Mutating an antibody Fv against an iron-only hydrogenase system regulator

The target is an iron-only hydrogenase system regulator from Bacteroidota, possibly just one domain of it: MDQLVILGLMVKEKEKHAARLQRIFTKYGCSIKTRLGLNELDIPEAGEAGLIILELMGDIEECGRLENELHSIDGITVRKMTF

The starting Fv, with its heavy chain (HC) and light chain (LC) each numbered sequentially: VH: QVQLVQSGAEVKKPGSSVKVSCKASGGSISKYAISWVRQAPGQGLEWMGWIFAATGTTNYAQKFQGRVIITADESSNTAYMELNSLKSEDTAVYYCAKIQVDYSPSPYSSLHNYLDIWGQGTMVTVSS VL: DIVLTQTPLSLPVSLGDQASISCRSSQSVVHGDGSNNLHWYLQKPGQSPKLLIYKVSNRASGVPDRFSGSGSGTDFTLKISRVEAEDLGVYFCSQNHDKNRFTFGAGTKLELK

This is the structural model for those sequences.
Amino acid sequence: MDQLVILGLMVKEKEKHAARLQRIFTKYGCSIKTRLGLNELDIPEAGEAGLIILELMGDIEECGRLENELHSIDGITVRKMTF
Amino acid sequence: QVQLVQSGAEVKKPGSSVKVSCKASGGSISKYAISWVRQAPGQGLEWMGWIFAATGTTNYAQKFQGRVIITADESSNTAYMELNSLKSEDTAVYYCAKIQVDYSPSPYSSLHNYLDIWGQGTMVTVSS
Amino acid sequence: DIVLTQTPLSLPVSLGDQASISCRSSQSVVHGDGSNNLHWYLQKPGQSPKLLIYKVSNRASGVPDRFSGSGSGTDFTLKISRVEAEDLGVYFCSQNHDKNRFTFGAGTKLELK
């Protein structure tokens, strides 16, 4: 992957999703260079939400599978930036 | 080329359970999501749920929530669908299908999923 | 869930006819990038469904160019320019826009008069 790719994940009810997210991050660990977690967000309509920032690396198809899994989870909003 | 081969037809009594297998060949199941779709005789297609085999992540249609369990076994390259508390209206052909994902180079998330490869189907008959 | 309404449910044709099948969704299936998450499947008698058209207008591998798809938002159409015997069967539209949750239209049976 020749581009810097950043995923932003807004996670509603973050403790409900913690085990699933950890399993996903572990499985795609070779695609995740950096993970930053913010435990508290004061965003209207987000409730008790958390923010996770992922810096991706490596194989574009594996990164796409990671993104697809994350997009498929109720209560998680995914946004992507590329540089 | 990926192929999906399903287990054979089953006849079940009401109240029992059925577990249908879907074995992939020509590629690792860990690179795919597997969807399950059924078709009652003379009826249309009804989505039941999917699994991302790499992580075990699942999503189920509301109608089947609580009755369906979808699993995958990476070592045997096989996905499974188990439907519990069978009723006569569960008589149907059950299909597994591979979800194909188109990846976007766009900075916006643009993921399109569709069912590109289907298994041959498994007839499950529920009768007393 | 997003409901897909297909019309007609039965489409009698003669070989060589042009055929047109409509699929209308209860909500827009336009993705954030402007693309549409609507697909078409053909189920021939006694067979599994097979992918025919993906993302509105893209033909799957091996699908003849007499098949074409069009539409956007909520209103989509599948056309067959000259129906051949091998085209007979049931056509389903499908979407998986919201969280990859799939729904299907009820199907359109393309059959000989």
């Amino acid at each position: 992957m020749d581009q810097l790719v950043i995923l932003g994940l807004m996670v509603k009810e973050k403790e409900k999703h913690a085990a699933r997210l950890q399993r996903i991050f572990t499985k795609y660990g070779c695609s995740i260079k950096t993970r930053l977690g913010l435990n508290e967000l004061d965003i209207p309509e987000a409730g008790e939400a958390g923010l996770i920032i992922l810096e991706l690396m490596g194989d574009i198809e594996e990164c796409g599978r990671l993104e697809n899994e994350l997009h498929s989870i109720d209560g998680i909003t995914v946004r992507k930036m590329t540089f | 080329q990926v192929q999906l081969v399903q287990s054979g037809a089953e006849v079940k009594k009401p109240g029992s359970s059925v577990k249908v297998s879907c074995k992939a060949s020509g590629g690792s199941i860990s690179k795919y999501a597997i969807s399950w779709v059924r078709q009652a005789p003379g009826q249309g297609l009804e989505w039941m749920g999917w699994i991302f085999a790499a992580t075990g992540t699942t999503n189920y249609a509301q109608k089947f929530q609580g009755r369906v369990i979808i699993t995958a076994d990476e070592s045997s390259n096989t996905a499974y669908m188990e439907l519990n508390s069978l009723k006569s209206e569960d008589t149907a052909v059950y299909y597994c299908a591979k979800i194909q994902v188109d990846y976007s180079p766009s900075p916006y998330s643009s993921l399109h999923n569709y069912l590109d490869i289907w298994g041959q189907g498994t007839m499950v008959t529920v009768s007393s | 869930d997003i409901v897909l309404t297909q019309t007609p449910l039965s489409l009698p044709v003669s070989l060589g006819d042009q055929a047109s099948i409509s699929c209308r969704s209860s909500q827009s299936v336009v993705h954030g990038d402007g693309s549409n998450n609507l697909h078409w499947y053909l189920q021939k008698p006694g067979q599994s469904p097979k992918l025919l058209i993906y993302k509105v207008s893209n033909r799957a591998s091996g699908v003849p160019d007499r098949f074409s798809g069009s539409g956007s938002g909520t209103d989509f159409t599948l056309k067959i320019s000259r129906v051949e015997a091998e085209d007979l069967g049931v056509y389903f539209c499908s979407q998986n826009h919201d969280k990859n949750r799939f729904t299907f239209g009820a199907g359109t049976k393309l059959e000989l008069k």

Every structure and binding outcome here is a computed prediction, and none comes from an assay.

1. Q: HC Thr58, in CDR-H2, only grazes target Arg20. I only have budget for candidates predicted to improve binding. Does HC T58K qualify? A: It doesn't; predicted binding is about flat, and the starting design remains the baseline. The lysine finds no lasting partner, and HC Phe52 loses its packing against target Ser72. A positive side chain probably has little to offer beside an arginine.

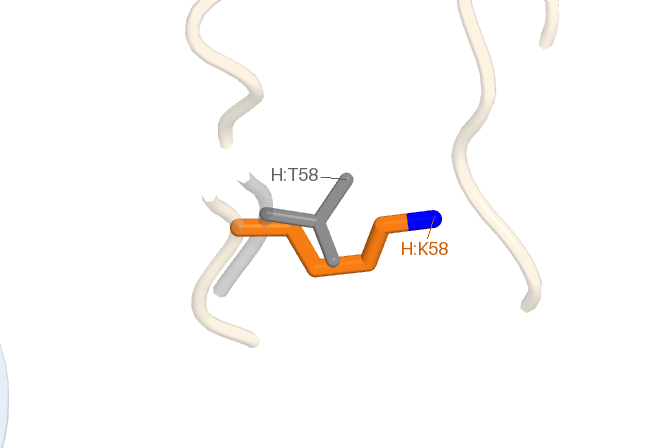
HC T58K, with no target residue near enough to draw; close-ups show the old side chain in gray, the new one in orange and target residues in blue. These views use one predicted model apiece and draw its polar contacts as dashes; the discussion ignores those that don't recur across predictions.

2. Q: HC Lys31, in CDR-H1, rests against Arg65 on a target helix. For predicted binding, is HC K31Y an upgrade or a downgrade? A: A large downgrade, so the baseline stays. The candidate has no reliable modelled pose, which leaves no new contacts to inspect. A rigid ring may fit poorly where a flexible lysine can lie along the arginine, but that is a guess.

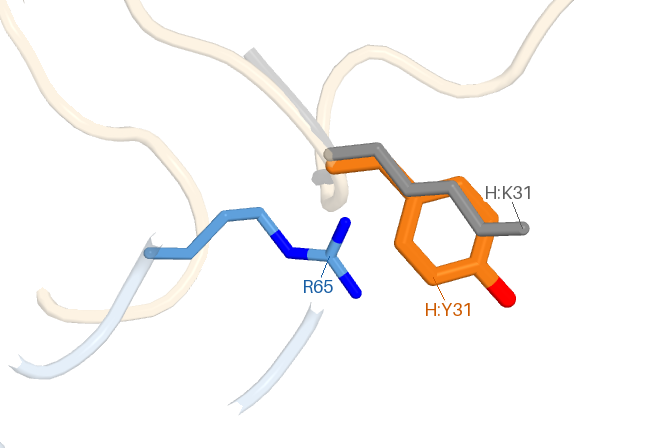
HC K31Y laid onto the baseline's pose, beside target Arg65.

3. Q: HC Val101, in CDR-H3, packs against Asn68 on the same target helix. Up, down or flat: predicted binding after HC V101Y? A: Up, and this candidate becomes the baseline. The tyrosine keeps the Asn68 contact and also reaches target Gly64, one helical turn away. Glycine has no side chain, so it leaves an open patch that a large ring can cover. That extra coverage seems to outweigh two losses: HC Leu111's packing against target Glu67 and LC Asn100's hydrogen bond to target Asn68.

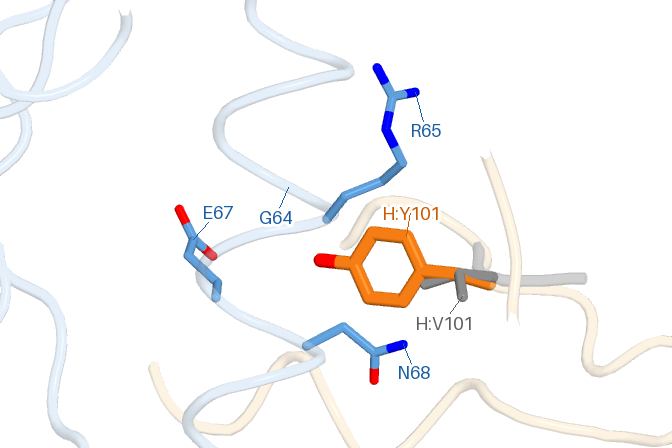
HC V101Y with target Gly64, Arg65, Glu67 and Asn68.

4. Q: LC Lys99, in CDR-L3, lies against target Ser72 and Ile73 and hydrogen-bonds to the backbone of target His71, Ile73 and Ile76. Does LC K99V qualify as a predicted improvement? A: It doesn't; predicted binding drops steeply, and the baseline is unchanged. The candidate cannot be placed on the target with confidence. Lysine's long chain and amino group suit the exposed backbone carbonyls where a helix gives way to a loop. Valine has neither the reach nor a side-chain donor, which likely explains the drop.

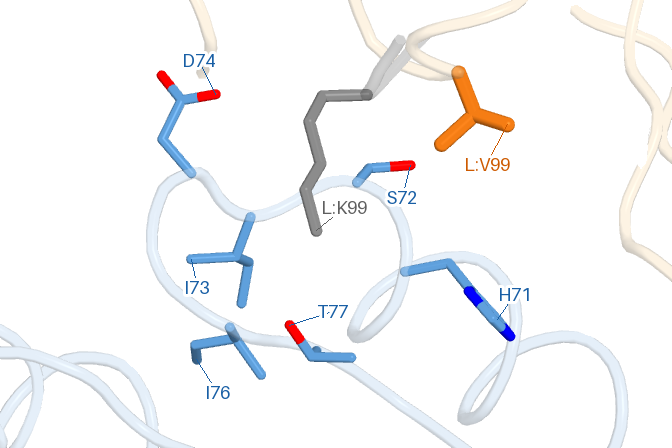
LC K99V laid onto the baseline's pose, with target His71, Ser72, Ile73, Asp74, Ile76 and Thr77.

5. Q: HC Thr55, in CDR-H2, packs against target Ile24, Lys27 and Glu69 and hydrogen-bonds to Glu69. LC Asn100, in CDR-L3, just brushes target Ser72. Is HC T55I with LC N100L a predicted upgrade or downgrade? A: A large downgrade, and neither mutation is kept. No dependable pose emerges. Both mutations put hydrocarbon in place of a polar group, and taking the threonine hydroxyl away from Glu69 is a plausible cost, but the two effects cannot be separated.

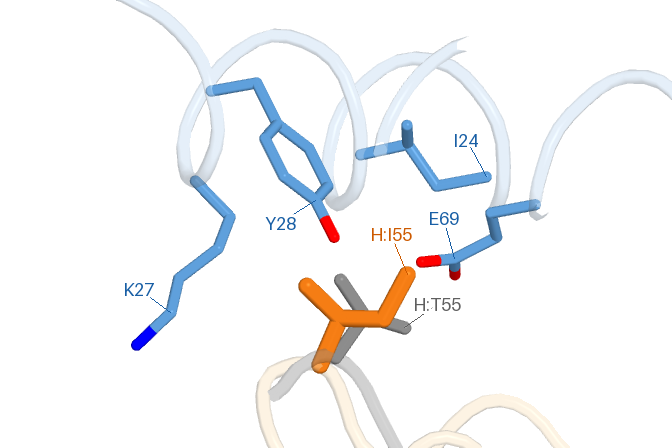
HC T55I laid onto the baseline's pose, with target Ile24, Lys27, Tyr28 and Glu69.

6. Q: HC Thr58 grazes target Arg20, and HC Tyr101 covers target Gly64 and Asn68. Up, down or flat: predicted binding after HC T58P with HC Y101F? A: Down, so the baseline holds. The proline makes no stable contact, and the phenylalanine keeps Asn68 but loses Gly64. HC Asn59 gains a hydrogen bond to target Arg20, but HC Thr57 loses its bond to target Glu69. Packing is also lost between HC Phe52 and target Ser72, and between LC Lys99 and target Ile73. Proline may distort CDR-H2, or the ring may sit differently without its hydroxyl; either could be responsible.

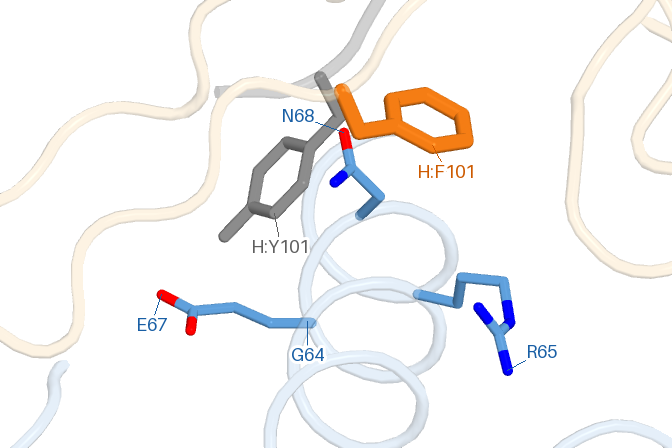
HC Y101F with target Gly64, Arg65, Glu67 and Asn68.

7. Q: HC Phe52, in CDR-H2, sits against target Asn68, Glu69 and Ser72, while HC Tyr114, in CDR-H3, has no steady contact with the target. With budget only for predicted gains, does HC F52Y with HC Y114R qualify? A: It qualifies; predicted binding goes up, and both mutations enter the baseline. HC Tyr52 keeps the packing and adds hydrogen bonds to target Ser72 and Asn68, including the latter's backbone. HC Arg114 stays off the target too. Elsewhere, HC Tyr101 bonds to the backbone of target Arg65, HC Tyr103 meets target Glu67 and the HC Ser106 backbone bonds to target Lys80, while LC Lys99 loses its bond to target His71. A hydroxyl suits this polar helix face and is the more visible explanation, but an indirect contribution from HC Arg114 cannot be excluded.

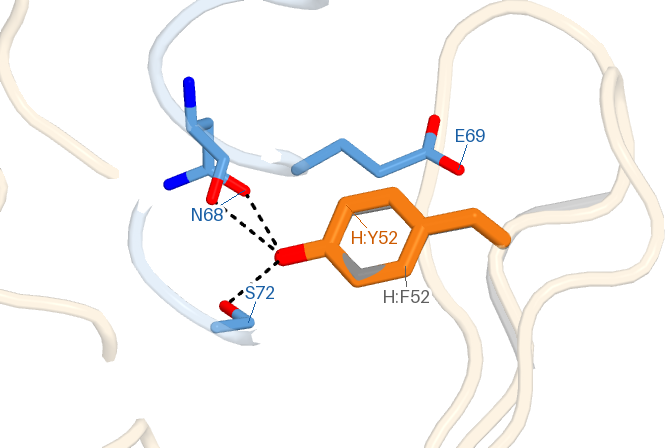
HC F52Y with target Asn68, Glu69 and Ser72.

8. Q: HC Tyr52 packs against target Asn68, Glu69 and Ser72 and hydrogen-bonds to Asn68 and Ser72. HC Asn59, also in CDR-H2, lightly touches target Ser72 and Asp74. For predicted binding, is HC Y52H with HC N59Y an upgrade or a downgrade? A: A large downgrade; the baseline stays. The histidine still meets Asn68 and Glu69 but loses Ser72 and all the hydrogen bonds, and the new tyrosine only skims Asp74. HC Thr57, Tyr103 and Ser106 also lose contacts, although HC Tyr108 picks up target Arg79 and LC Lys99 regains its bond to target His71. Histidine may be too short to stand in for tyrosine, though the added bulk at HC 59 could share the blame.

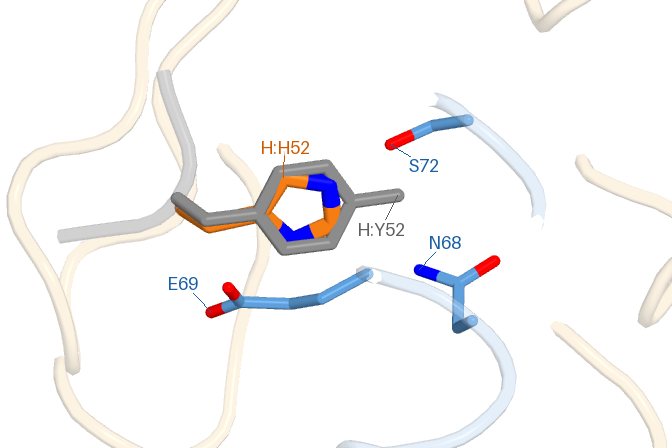
HC Y52H with target Asn68, Glu69 and Ser72.

9. Q: HC Tyr101 lies over target Gly64 and Asn68 and hydrogen-bonds to the backbone of target Arg65. Up, down or flat: predicted binding after HC Y101D? A: Far down, and the mutation is dropped. The modelled pose is too uncertain to read contacts from. Aspartate is probably too short to cover this patch, and its charge may sit badly against the helix near target Glu61, even with Arg65 close by.

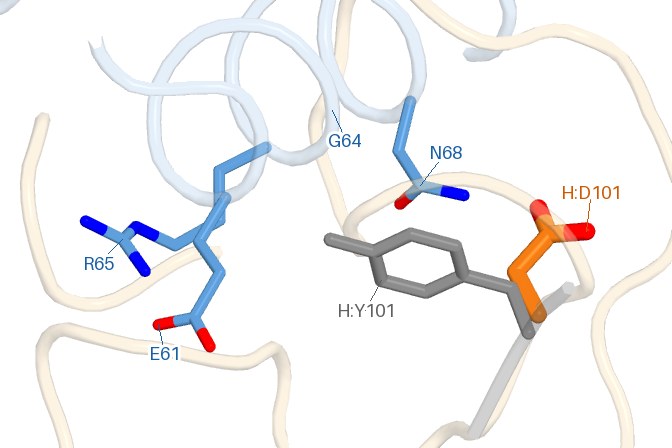
HC Y101D laid onto the baseline's pose, with target Glu61, Gly64, Arg65 and Asn68.

10. Q: HC Thr58 makes only glancing contact with target Arg20. If my budget covers only predicted improvements, does HC T58D qualify? A: It qualifies; predicted binding rises, and this is the new baseline. The aspartate forms a salt bridge with Arg20, and its backbone hydrogen-bonds to the same residue. LC Asn100 also settles against target Ser72. Charge pairing is the likely reason, which fits lysine's failure to help at this position.

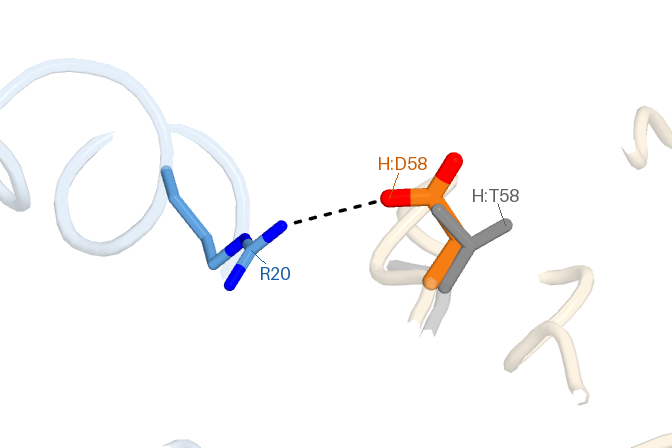
HC T58D with target Arg20.

11. Q: HC Tyr101 now packs against target Gly64, Arg65 and Asn68 and bonds to the Arg65 backbone. Is HC Y101S a predicted upgrade or downgrade? A: A large downgrade, so the tyrosine stays. Serine makes a hydrogen bond to Asn68 but gives up the packing. HC Tyr52 also loses its packing against Asn68 and its hydrogen bonds to target Asn68 and Ser72. A hydroxyl alone appears to be no substitute for bulk, and the large side chain may help hold HC Tyr52 in place.

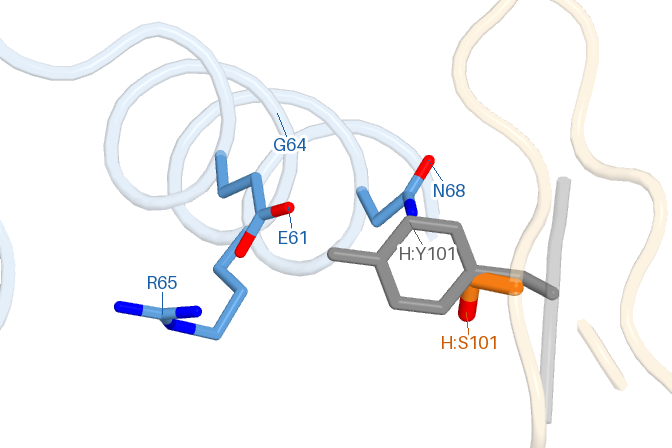
HC Y101S with target Glu61, Gly64, Arg65 and Asn68.

12. Q: HC Tyr101 spans target Gly64, Arg65 and Asn68, with a hydrogen bond to the Arg65 backbone. Up, down or flat: predicted binding after HC Y101M? A: About flat, and the baseline keeps its tyrosine. Methionine packs against Arg65 and Asn68 without the Gly64 contact or the hydrogen bond. HC Thr55 gains packing against target Tyr28, while LC Asn100 leaves target Ser72 and LC Arg101 loses a salt bridge with target Asp74. This suggests that a long, largely nonpolar side chain does most of the work here, and that neither ring nor hydroxyl is essential.

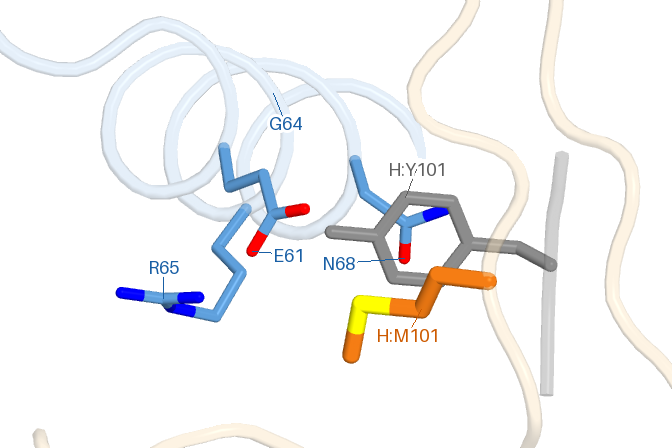
HC Y101M with target Glu61, Gly64, Arg65 and Asn68.

13. Q: HC Ala54, in CDR-H2, packs against target Lys27. Does HC A54E qualify as a predicted gain? A: It doesn't; predicted binding goes down, and the baseline stands. The glutamate only brushes target Lys27, Tyr28 and Arg65, forming no salt bridge. The existing bridge between framework HC Glu74 and target Lys27 also disappears. A second, bulkier acid probably disturbs a lysine that already has a partner.

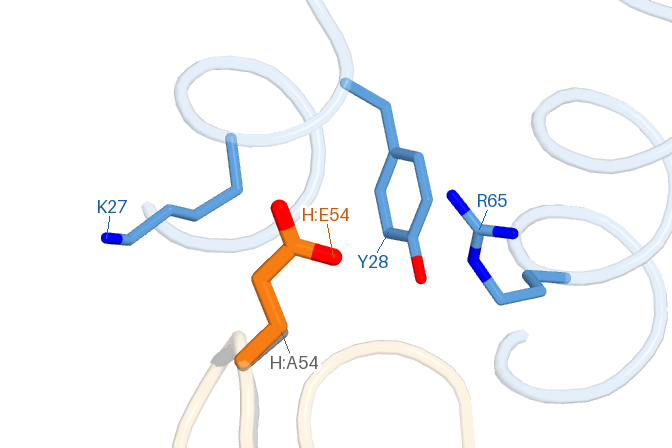
HC A54E with target Lys27, Tyr28 and Arg65.

14. Q: HC Leu111, in CDR-H3, rests on target His71. For predicted binding, is HC L111M an upgrade or a downgrade? A: Neither; it is a sideways move, and the leucine stays. Methionine packs against target Glu67 and Asn68 instead of His71. The two hydrophobic side chains seem to trade one piece of the helix for another of similar value.

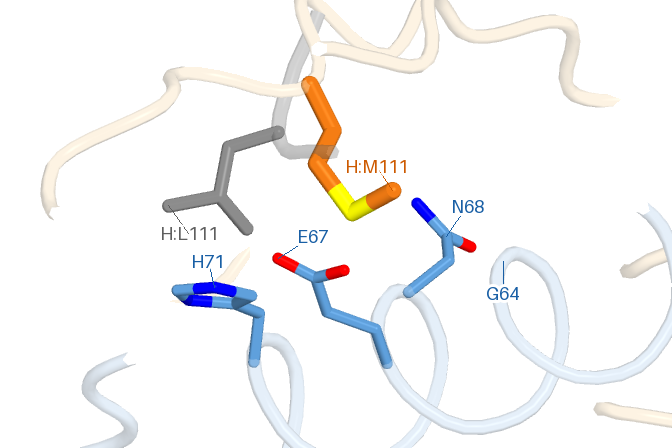
HC L111M with target Gly64, Glu67, Asn68 and His71.

15. Q: HC Tyr52 packs against target Asn68, Glu69 and Ser72 and hydrogen-bonds to Asn68 and Ser72. HC Thr57, in the same loop, packs against target Arg20, Glu69 and Ile73 and bonds to Glu69. Up, down or flat: predicted binding after HC Y52F with HC T57S? A: Down, and neither mutation is kept. Phenylalanine retains the packing but not the hydrogen bonds. Serine bonds to Arg20 instead of Glu69 and loses the threonine's packing. HC Asn59 also loses a hydrogen bond to target Asp74, and LC Asn100 loses its packing against target Ser72. The tyrosine hydroxyl and the threonine methyl may both matter, but this pair cannot apportion the loss.

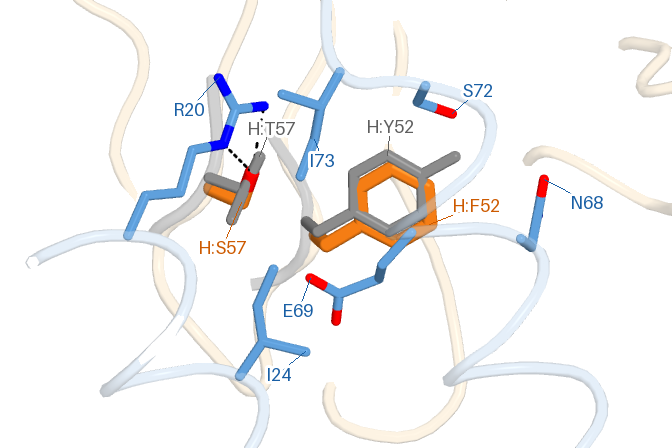
HC Y52F and HC T57S with target Arg20, Ile24, Asn68, Glu69, Ser72 and Ile73.

Q: Which design comes out best? A: Candidate 10, which carries HC F52Y, T58D, V101Y and Y114R. It is predicted to bind far better than the starting Fv, and its modelled interface is confident.

Its sequence: VH: QVQLVQSGAEVKKPGSSVKVSCKASGGSISKYAISWVRQAPGQGLEWMGWIYAATGTDNYAQKFQGRVIITADESSNTAYMELNSLKSEDTAVYYCAKIQYDYSPSPYSSLHNRLDIWGQGTMVTVSS VL: DIVLTQTPLSLPVSLGDQASISCRSSQSVVHGDGSNNLHWYLQKPGQSPKLLIYKVSNRASGVPDRFSGSGSGTDFTLKISRVEAEDLGVYFCSQNHDKNRFTFGAGTKLELK

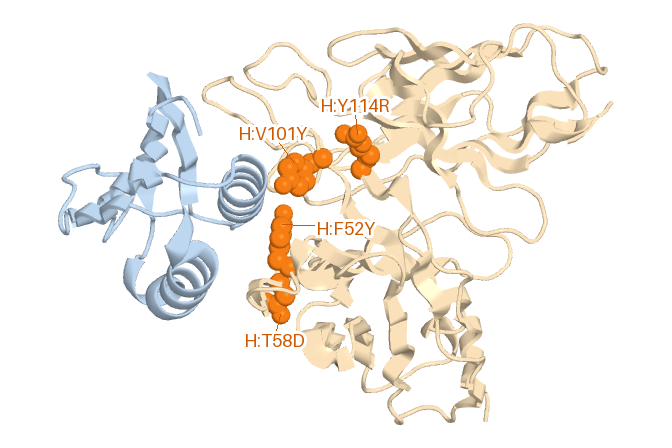
The whole final complex, with the target in pale blue, the binder in pale orange and the side chains that differ from the start as orange spheres.

Q: What does this target want from a binder? A: The predictions favor covering the target helix that runs from Gly64 to Ser72. HC 101 does best with a large, uncharged side chain, tyrosine or methionine, over target Arg65 and Asn68. At HC 52 they lean toward tyrosine, which both packs and hydrogen-bonds at target Asn68 and Ser72, although it is never changed alone. HC 111 accepts leucine or methionine.

Around that center, the predictions favor aspartate at HC 58 for target Arg20, and lysine at LC 99 to reach the target backbone near Ile73 and Ile76. They also favor keeping lysine at HC 31 and a small residue at HC 54, where target Lys27 pairs with HC Glu74. The threonines at HC 55 and 57 bond to target Glu69 and look worth keeping, though that evidence comes from paired mutations. The changes to avoid are a short polar or acidic residue at HC 101, valine at LC 99, tyrosine at HC 31 and glutamate at HC 54.